Side-chain swaps in a minibinder against a conidiation protein 6 domain

The surface this binder covered was mostly helical, with small alanines and serines set among long charged side chains and a few aromatic rings, plus a short polar loop. It belonged to a conidiation protein 6-domain-containing protein from Glomeromycetes, and the binder was a helical minibinder of 77 residues. All structures and changes in binding described here were computed, and none was checked by experiment.

Target sequence: MSDNSESQAQRIKADTTEARSERSYKAAAHNPSNTQEGRLHAAEKLAELHEQRTGESLDPKHEATIGEKKRQSEEQEQE

Starting binder: SFELIEKLAAGKISASEYEEYLGRQDELYEKVDNGEITKEEIEEYLLILKIDYENADPEIKKAIASQAQYLRRILAN

In silico complex, binder last:
Amino acid sequence: MSDNSESQAQRIKADTTEARSERSYKAAAHNPSNTQEGRLHAAEKLAELHEQRTGESLDPKHEATIGEKKRQSEEQEQE
Amino acid sequence: SFELIEKLAAGKISASEYEEYLGRQDELYEKVDNGEITKEEIEEYLLILKIDYENADPEIKKAIASQAQYLRRILAN
């Protein structure tokens, strides 16, 4: 009944390794210092990994747009 | 947070501590995204990124380096 402790720990570590990769690409997609082309590339990688892990799709254009809006907002604030 | 980073670097981190370490990274990411991160928290995040960088694939290394560069820009202001 509670015999899955070792299997649970292995699953958690595997999930977190893939989640770290997703976080890195998400950070790059949202990074206002990256070009929009670079953000879109990172967002496409994020979506690919997310789909492989969860079976759910992500919209890479939406993720890259977050970074562009952040860049625009930061540019306005400096004025 | 620094204690967990030290344990990870020493290879002495437990599974539950590793999960806590990763949760802290999520929290710091959200603070960067919201614009509410402190300079001390940026320094913590940079240490986390340094550890992740050492074992990352080349594409992940590039993404980590880009984030670290952005954080250093914020820290300098």

At the outset, binder helix 2 ran along the target from Thr16 to His30, while helix 4 covered target Ser21, Ser24, Tyr25 and the loop from Asn31 to Asn34. A script chose the swaps and applied them to the best binder so far, which I call the template.

In terms of predicted binding, I74L put the binder about on par with the starting template. Neither isoleucine nor leucine at this helix 4 position kept up a contact with the target, so moving the side chain's branch probably changed little at the interface. The swap was not kept.

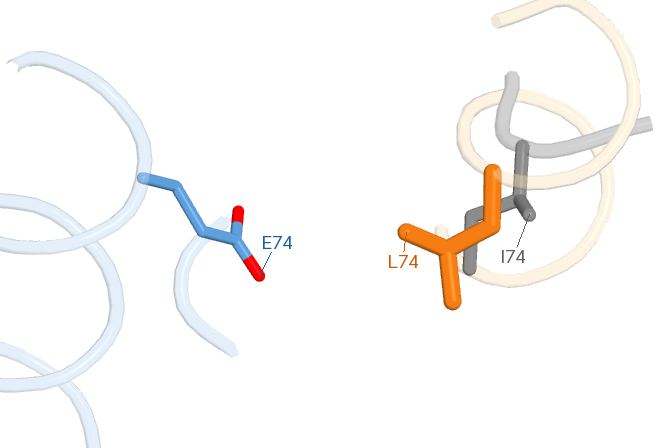
I74L near target Glu74, with the old side chain in gray, the new one in orange and the target in blue. Only one of the repeated predictions is pictured each time, with dashes for its possible hydrogen bonds; the text counts only contacts that most of the models share.

When the binder took on E59F, its predicted engagement with the target was impaired. Glu59 on binder helix 4 had made a hydrogen bond to target Tyr25 and a salt bridge with target Lys45. The variant could not be placed reliably, but a rigid, bulky ring may have fitted poorly where a flexible side chain had been.

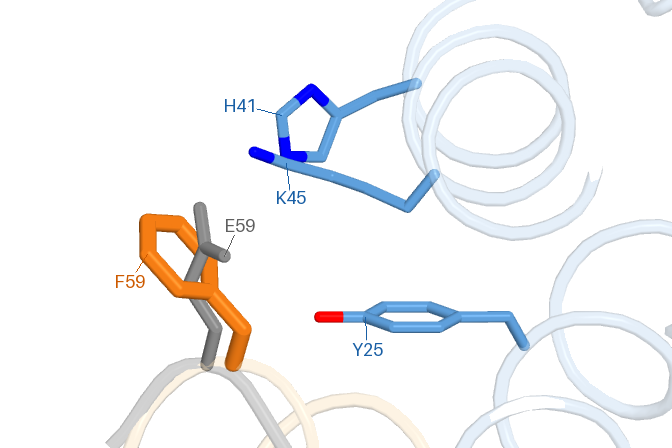
E59F with target Tyr25, His41 and Lys45.

Applied to the template, A9K/R73E was roughly binding-neutral in the prediction and was not adopted. Binder position 9, on helix 1, had no lasting target contact in either form. On helix 4, Glu73 hydrogen-bonded to target Ser33 as Arg73 had, which suggests that this hydroxyl could take a partner of either charge.

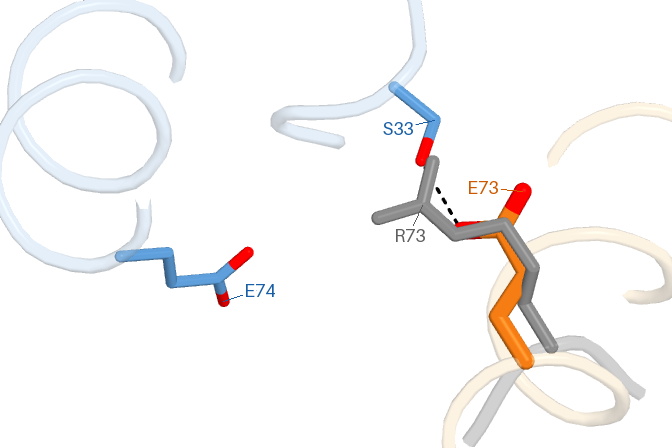
R73E beside target Ser33 and Glu74.

The I64H/Y70A form of the binder was predicted to grip the target less tightly. On binder helix 4, Ile64 had only grazed target Ser24, whereas Tyr70 had rested against target Asn31 and Pro32 and hydrogen-bonded to Glu74. Losing that ring is a plausible cause, but the swaps came together and gave no dependable model of the complex.

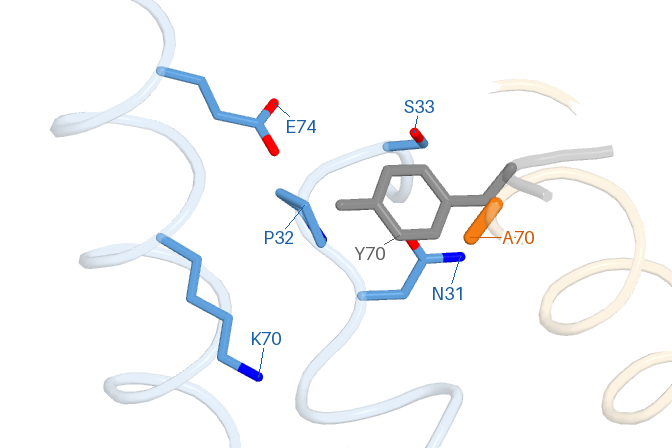
Y70A with target Asn31, Pro32 and Glu74.

Swapping in Y70F left a weaker predicted binder. Phenylalanine retained the ring of binder Tyr70 and lacked only the hydroxyl that had bonded to target Glu74. The variant's placement was uncertain, but so small a change suggests that the hydroxyl itself mattered.

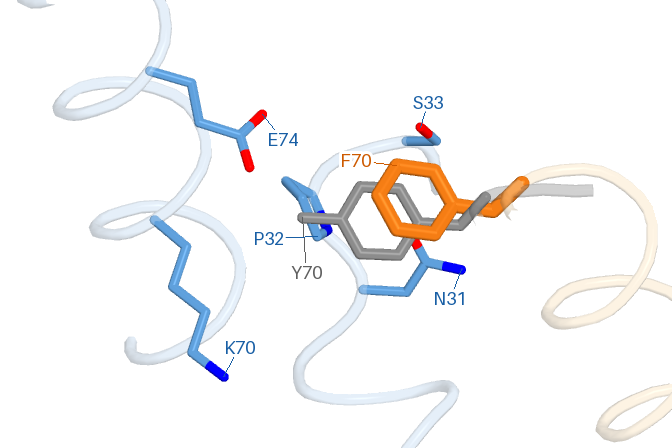
Y70F near target Asn31, Pro32 and Glu74.

For binding the target, Y18I/Y29K made the design far inferior to the template in the calculation. On binder helix 2, Tyr18 had lain against target Thr16 and hydrogen-bonded to Arg20, while Tyr29 had covered target Lys26 and Ala27 and bonded to His30. No trustworthy bound arrangement emerged. A new positive charge near target Lys26 may have been unwelcome, although the two swaps could not be separated.

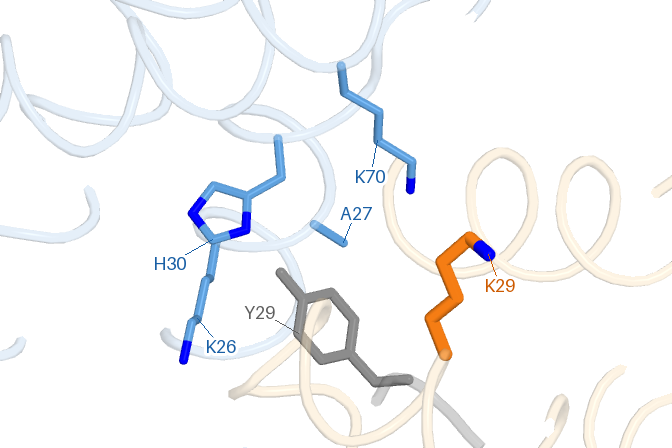
Y29K laid onto the earlier design's pose, with target Lys26, Ala27, His30 and Lys70.

With N34S, the binder's expected engagement was essentially preserved. Position 34 on its helix 2 held no persistent contact as asparagine or serine, so there was apparently little to gain or lose. The starting binder remained the template.

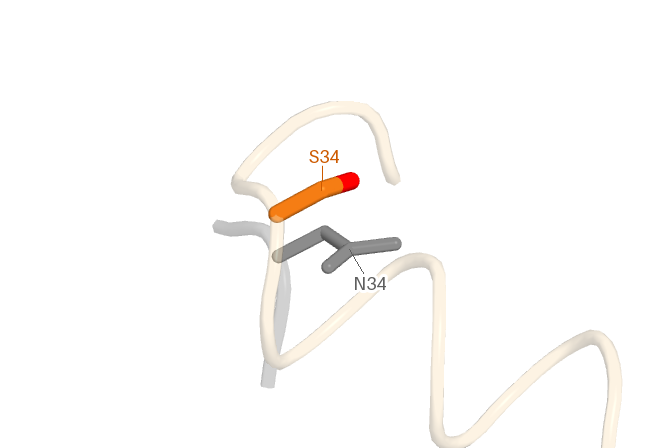
N34S, with no target residue close enough to be drawn.

Applied to the template, Y29Q strongly favored predicted binding. Binder Gln29 stayed against target Ala27 but gave up the tyrosine's contacts with Lys26 and His30. Binder Asp33 now settled against target His30 and lost its salt bridge with target Lys70, and binder Gln67 gained a hydrogen bond to target Asn31. A slimmer, uncharged side chain may have let both helices seat better. This design became the template.

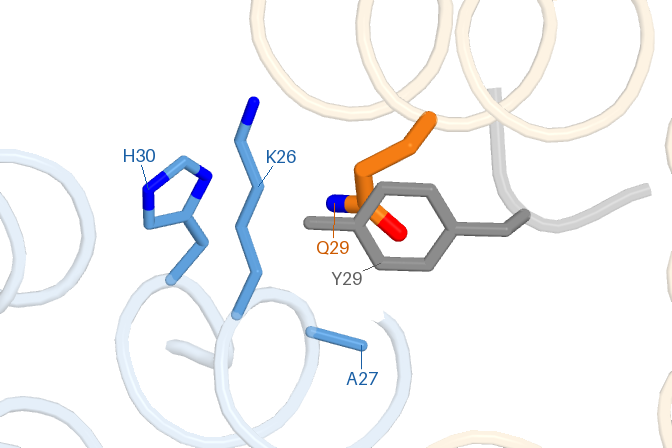
Y29Q with target Lys26, Ala27 and His30.

The L8F form was modelled as gripping the target about as tightly as the new template. Leu8 on binder helix 1 had made no steady contact, while phenylalanine reached target Lys13 and Arg20. Their long carbon stems can support a ring, yet the added contacts brought no clear benefit, and the swap was set aside.

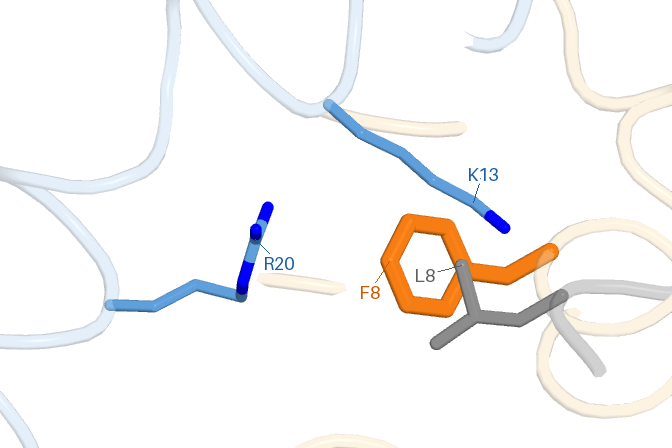
L8F beside target Lys13 and Arg20.

Swapping in L22V/R73M left the binder weaker by prediction. In this template, Leu22 on binder helix 2 leaned on target Arg23, and binder Arg73 formed a salt bridge with target Glu74. The shorter valine hardly reached Arg23, and the neutral methionine only brushed target Ser33. Either loss could have contributed, though the earlier tolerance of R73E cautions against blaming charge alone.

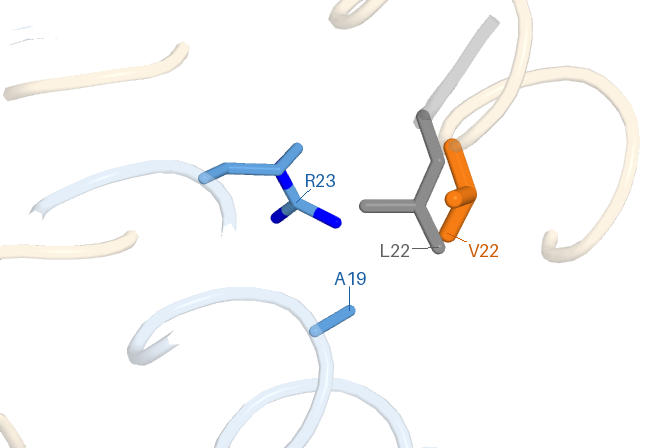
L22V with target Ala19 and Arg23.

In computed binding, I51T/D52L was inferior to the template. Both swaps lay on binder helix 3, by target Arg20. Thr51 lost the isoleucine's faint touch there, and Leu52 stayed against the arginine but could not reproduce the salt bridge of Asp52. The lost charge pair seems the likelier cause, although it was not tested separately.

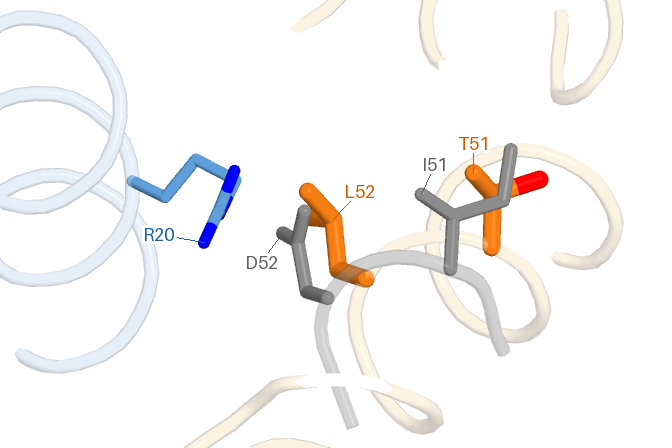
D52L and I51T next to target Arg20.

When the binder took on Y18F/E59M, its predicted engagement was about the same, and the template stood. Binder Tyr18 had touched target Ile12 and Thr16 and hydrogen-bonded to the latter; Phe18 lay against Thr16, Ala19 and Arg20, and binder Leu8 also reached Arg20. Binder Met59 gave up hydrogen bonds to target Tyr25 and His41 but rested against Tyr25 and Lys45. New packing may have offset the lost polar bonds, with flexible methionine fitting where phenylalanine had fared poorly.

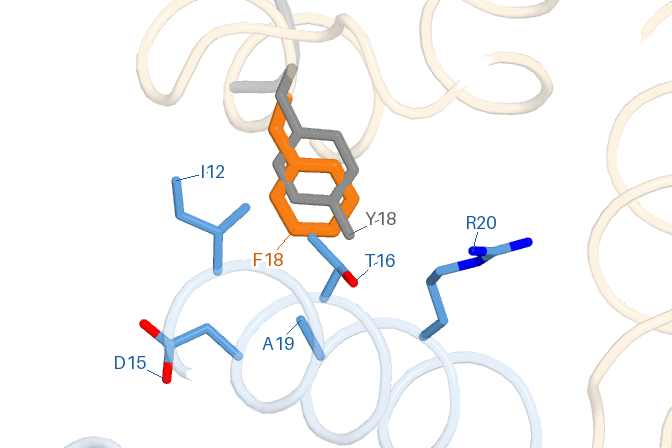
Y18F among target Ile12, Thr16, Ala19 and Arg20.

Applied to the template, D52M/Y70H heavily disfavored predicted binding. Binder Met52 kept contact with target Arg20 and made a backbone hydrogen bond to it, but the salt bridge was gone. Binder His70 still covered target Asn31 and Pro32 but no longer reached Glu74, and binder Gln67 lost its bond to Asn31. Weakening two separate polar anchors at once may explain the size of the drop.

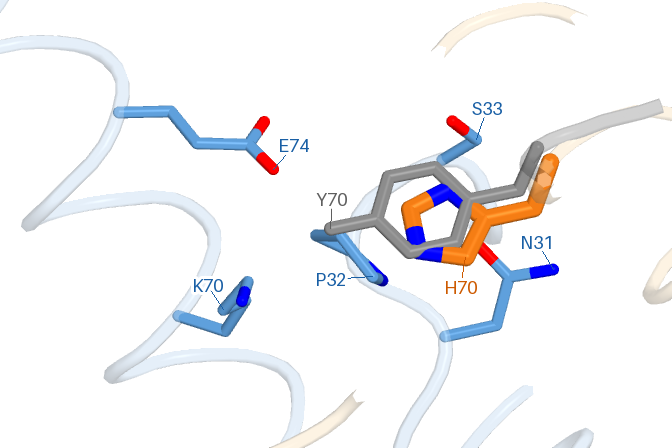
Y70H with target Asn31, Pro32 and Glu74.

The L8F/Y18T form was predicted to grip the target more tightly. Binder Thr18 only skimmed target Thr16, giving up the tyrosine's hydrogen bond and its contact with target Ile12. Binder Phe8 now lay against Ile12 as well as Lys13 and Arg20. Binder Ile13 also reached Ile12, and binder Leu22 gained a backbone hydrogen bond to target Arg23. Since L8F alone had been neutral, the smaller residue at 18 may have made room for the ring, although Y18T was never tried alone. Both swaps entered the template.

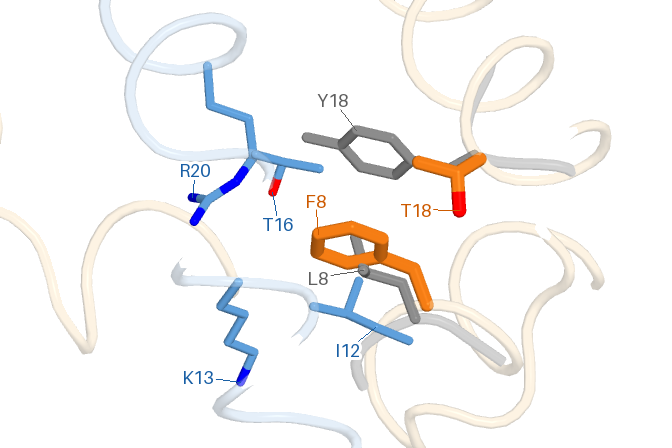
L8F and Y18T, with the old binder laid onto the new pose, beside target Ile12, Lys13, Thr16 and Arg20.

Swapping in D33E/I60T gave an about equally good predicted binder, which was not kept. Binder Glu33 retained the contacts with target His30 and added a backbone hydrogen bond to target Lys70, while binder Val32 lost its own. On helix 4, Ile60 had covered target Ser21, Ser24 and Tyr25; Thr60 touched Ser21 and hydrogen-bonded to Tyr25. Among other shifts, binder Glu59 traded its bond to Tyr25 for a salt bridge with target Lys45. Gains and losses apparently cancelled.

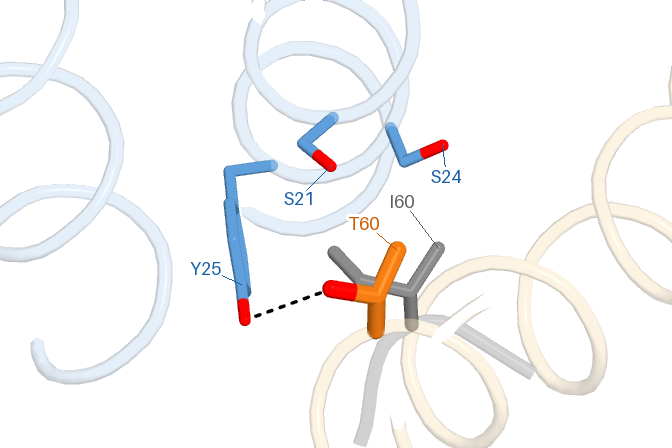
I60T with target Ser21, Ser24 and Tyr25.

As a binder of the target, the D26E/D52E design was computed to be inferior to the template. Both longer acids kept their salt bridges, binder Glu26 with target Arg23 and binder Glu52 with target Arg20. Target Lys70 lost its backbone bond with binder Val32 but paired with binder Asp33. These contacts do not clearly explain the decline; perhaps the shorter aspartates already spanned the gaps, with less flexibility to lose.

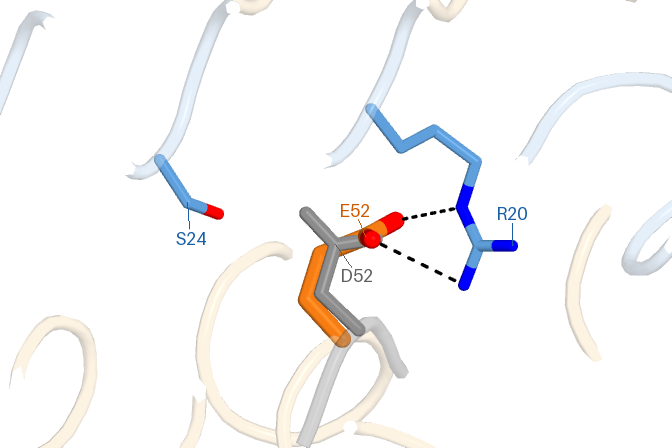
D52E near target Arg20 and Ser24.

Once the binder took on F8L/I60T, its modelled engagement was impaired. Binder Leu8 held on to target Arg20 but not Ile12 or Lys13, and binder Ile13 also left Ile12. Binder Thr60 hydrogen-bonded to target Ser21 but no longer covered Ser24 or Tyr25. I60T had been tolerated alongside D33E, so the missing ring is the more likely cause.

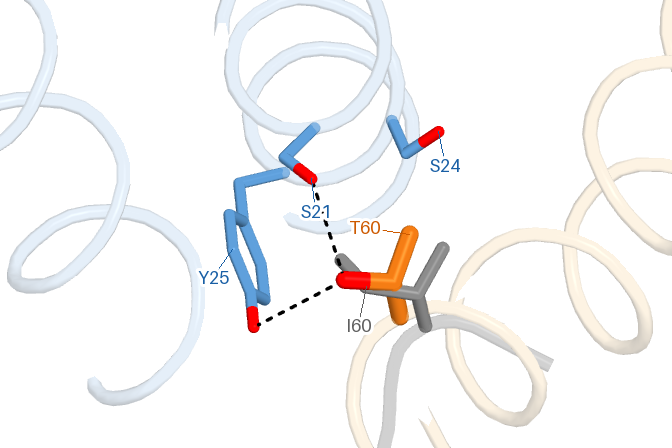
I60T beside target Ser21, Ser24 and Tyr25.

Applied to the template, I64V was close to neutral for predicted binding and was not adopted. Either side chain on binder helix 4 only grazed target Ser24, so one carbon fewer probably cost little. A salt bridge appeared between binder Asp33 and target Lys70 without evident benefit.

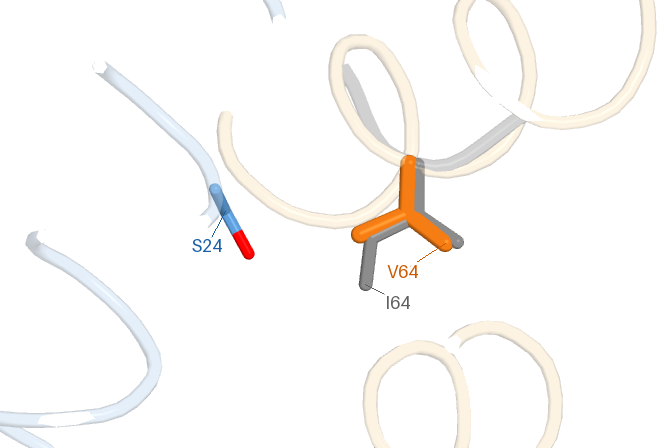
I64V next to target Ser24.

The best design overall carried L8F/Y18T/Y29Q. It was predicted to bind far better than the starting binder, and its interface was modelled with confidence.

Its sequence: SFELIEKFAAGKISASETEEYLGRQDELQEKVDNGEITKEEIEEYLLILKIDYENADPEIKKAIASQAQYLRRILAN

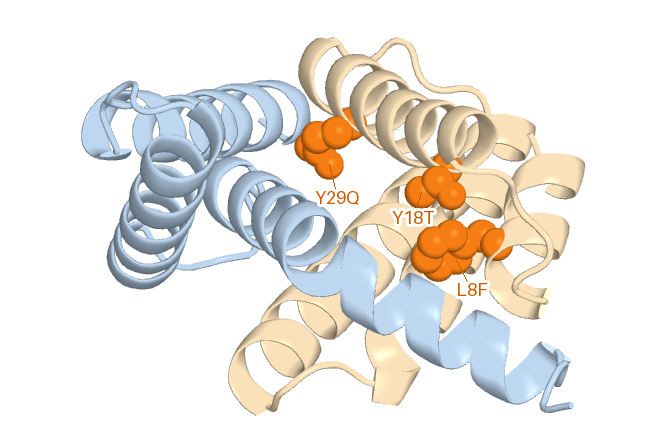
The whole final complex, with the target in pale blue, the binder in pale orange and the side chains that differ from the start as orange spheres.

For this target, the predictions favored short acids facing its arginines, with binder Asp26 at target Arg23 and binder Asp52 at target Arg20, supported by binder Leu22 against Arg23. They favored tyrosine at binder position 70, whose ring covered target Asn31 and Pro32 while its hydroxyl reached Glu74. Binder Ser66, Gln67 and Arg73 supplied further hydrogen bonds to that loop. Around target Tyr25, binder Ile60 and a flexible residue at 59, glutamate or possibly methionine, served well.

The predicted gains came from a slim, neutral glutamine at binder position 29, over target Ala27, and from phenylalanine at 8 paired with a small threonine at 18, near target Ile12. The predictions argued against phenylalanine at binder position 59 and against every replacement tried for Tyr70. On the weaker evidence of paired swaps, they also argued against lysine at 29, a shorter residue at 22, and lengthening the two aspartates or removing the charge at 52. Swaps at binder positions 9, 34 and 74, which made no lasting target contact, offered little either way.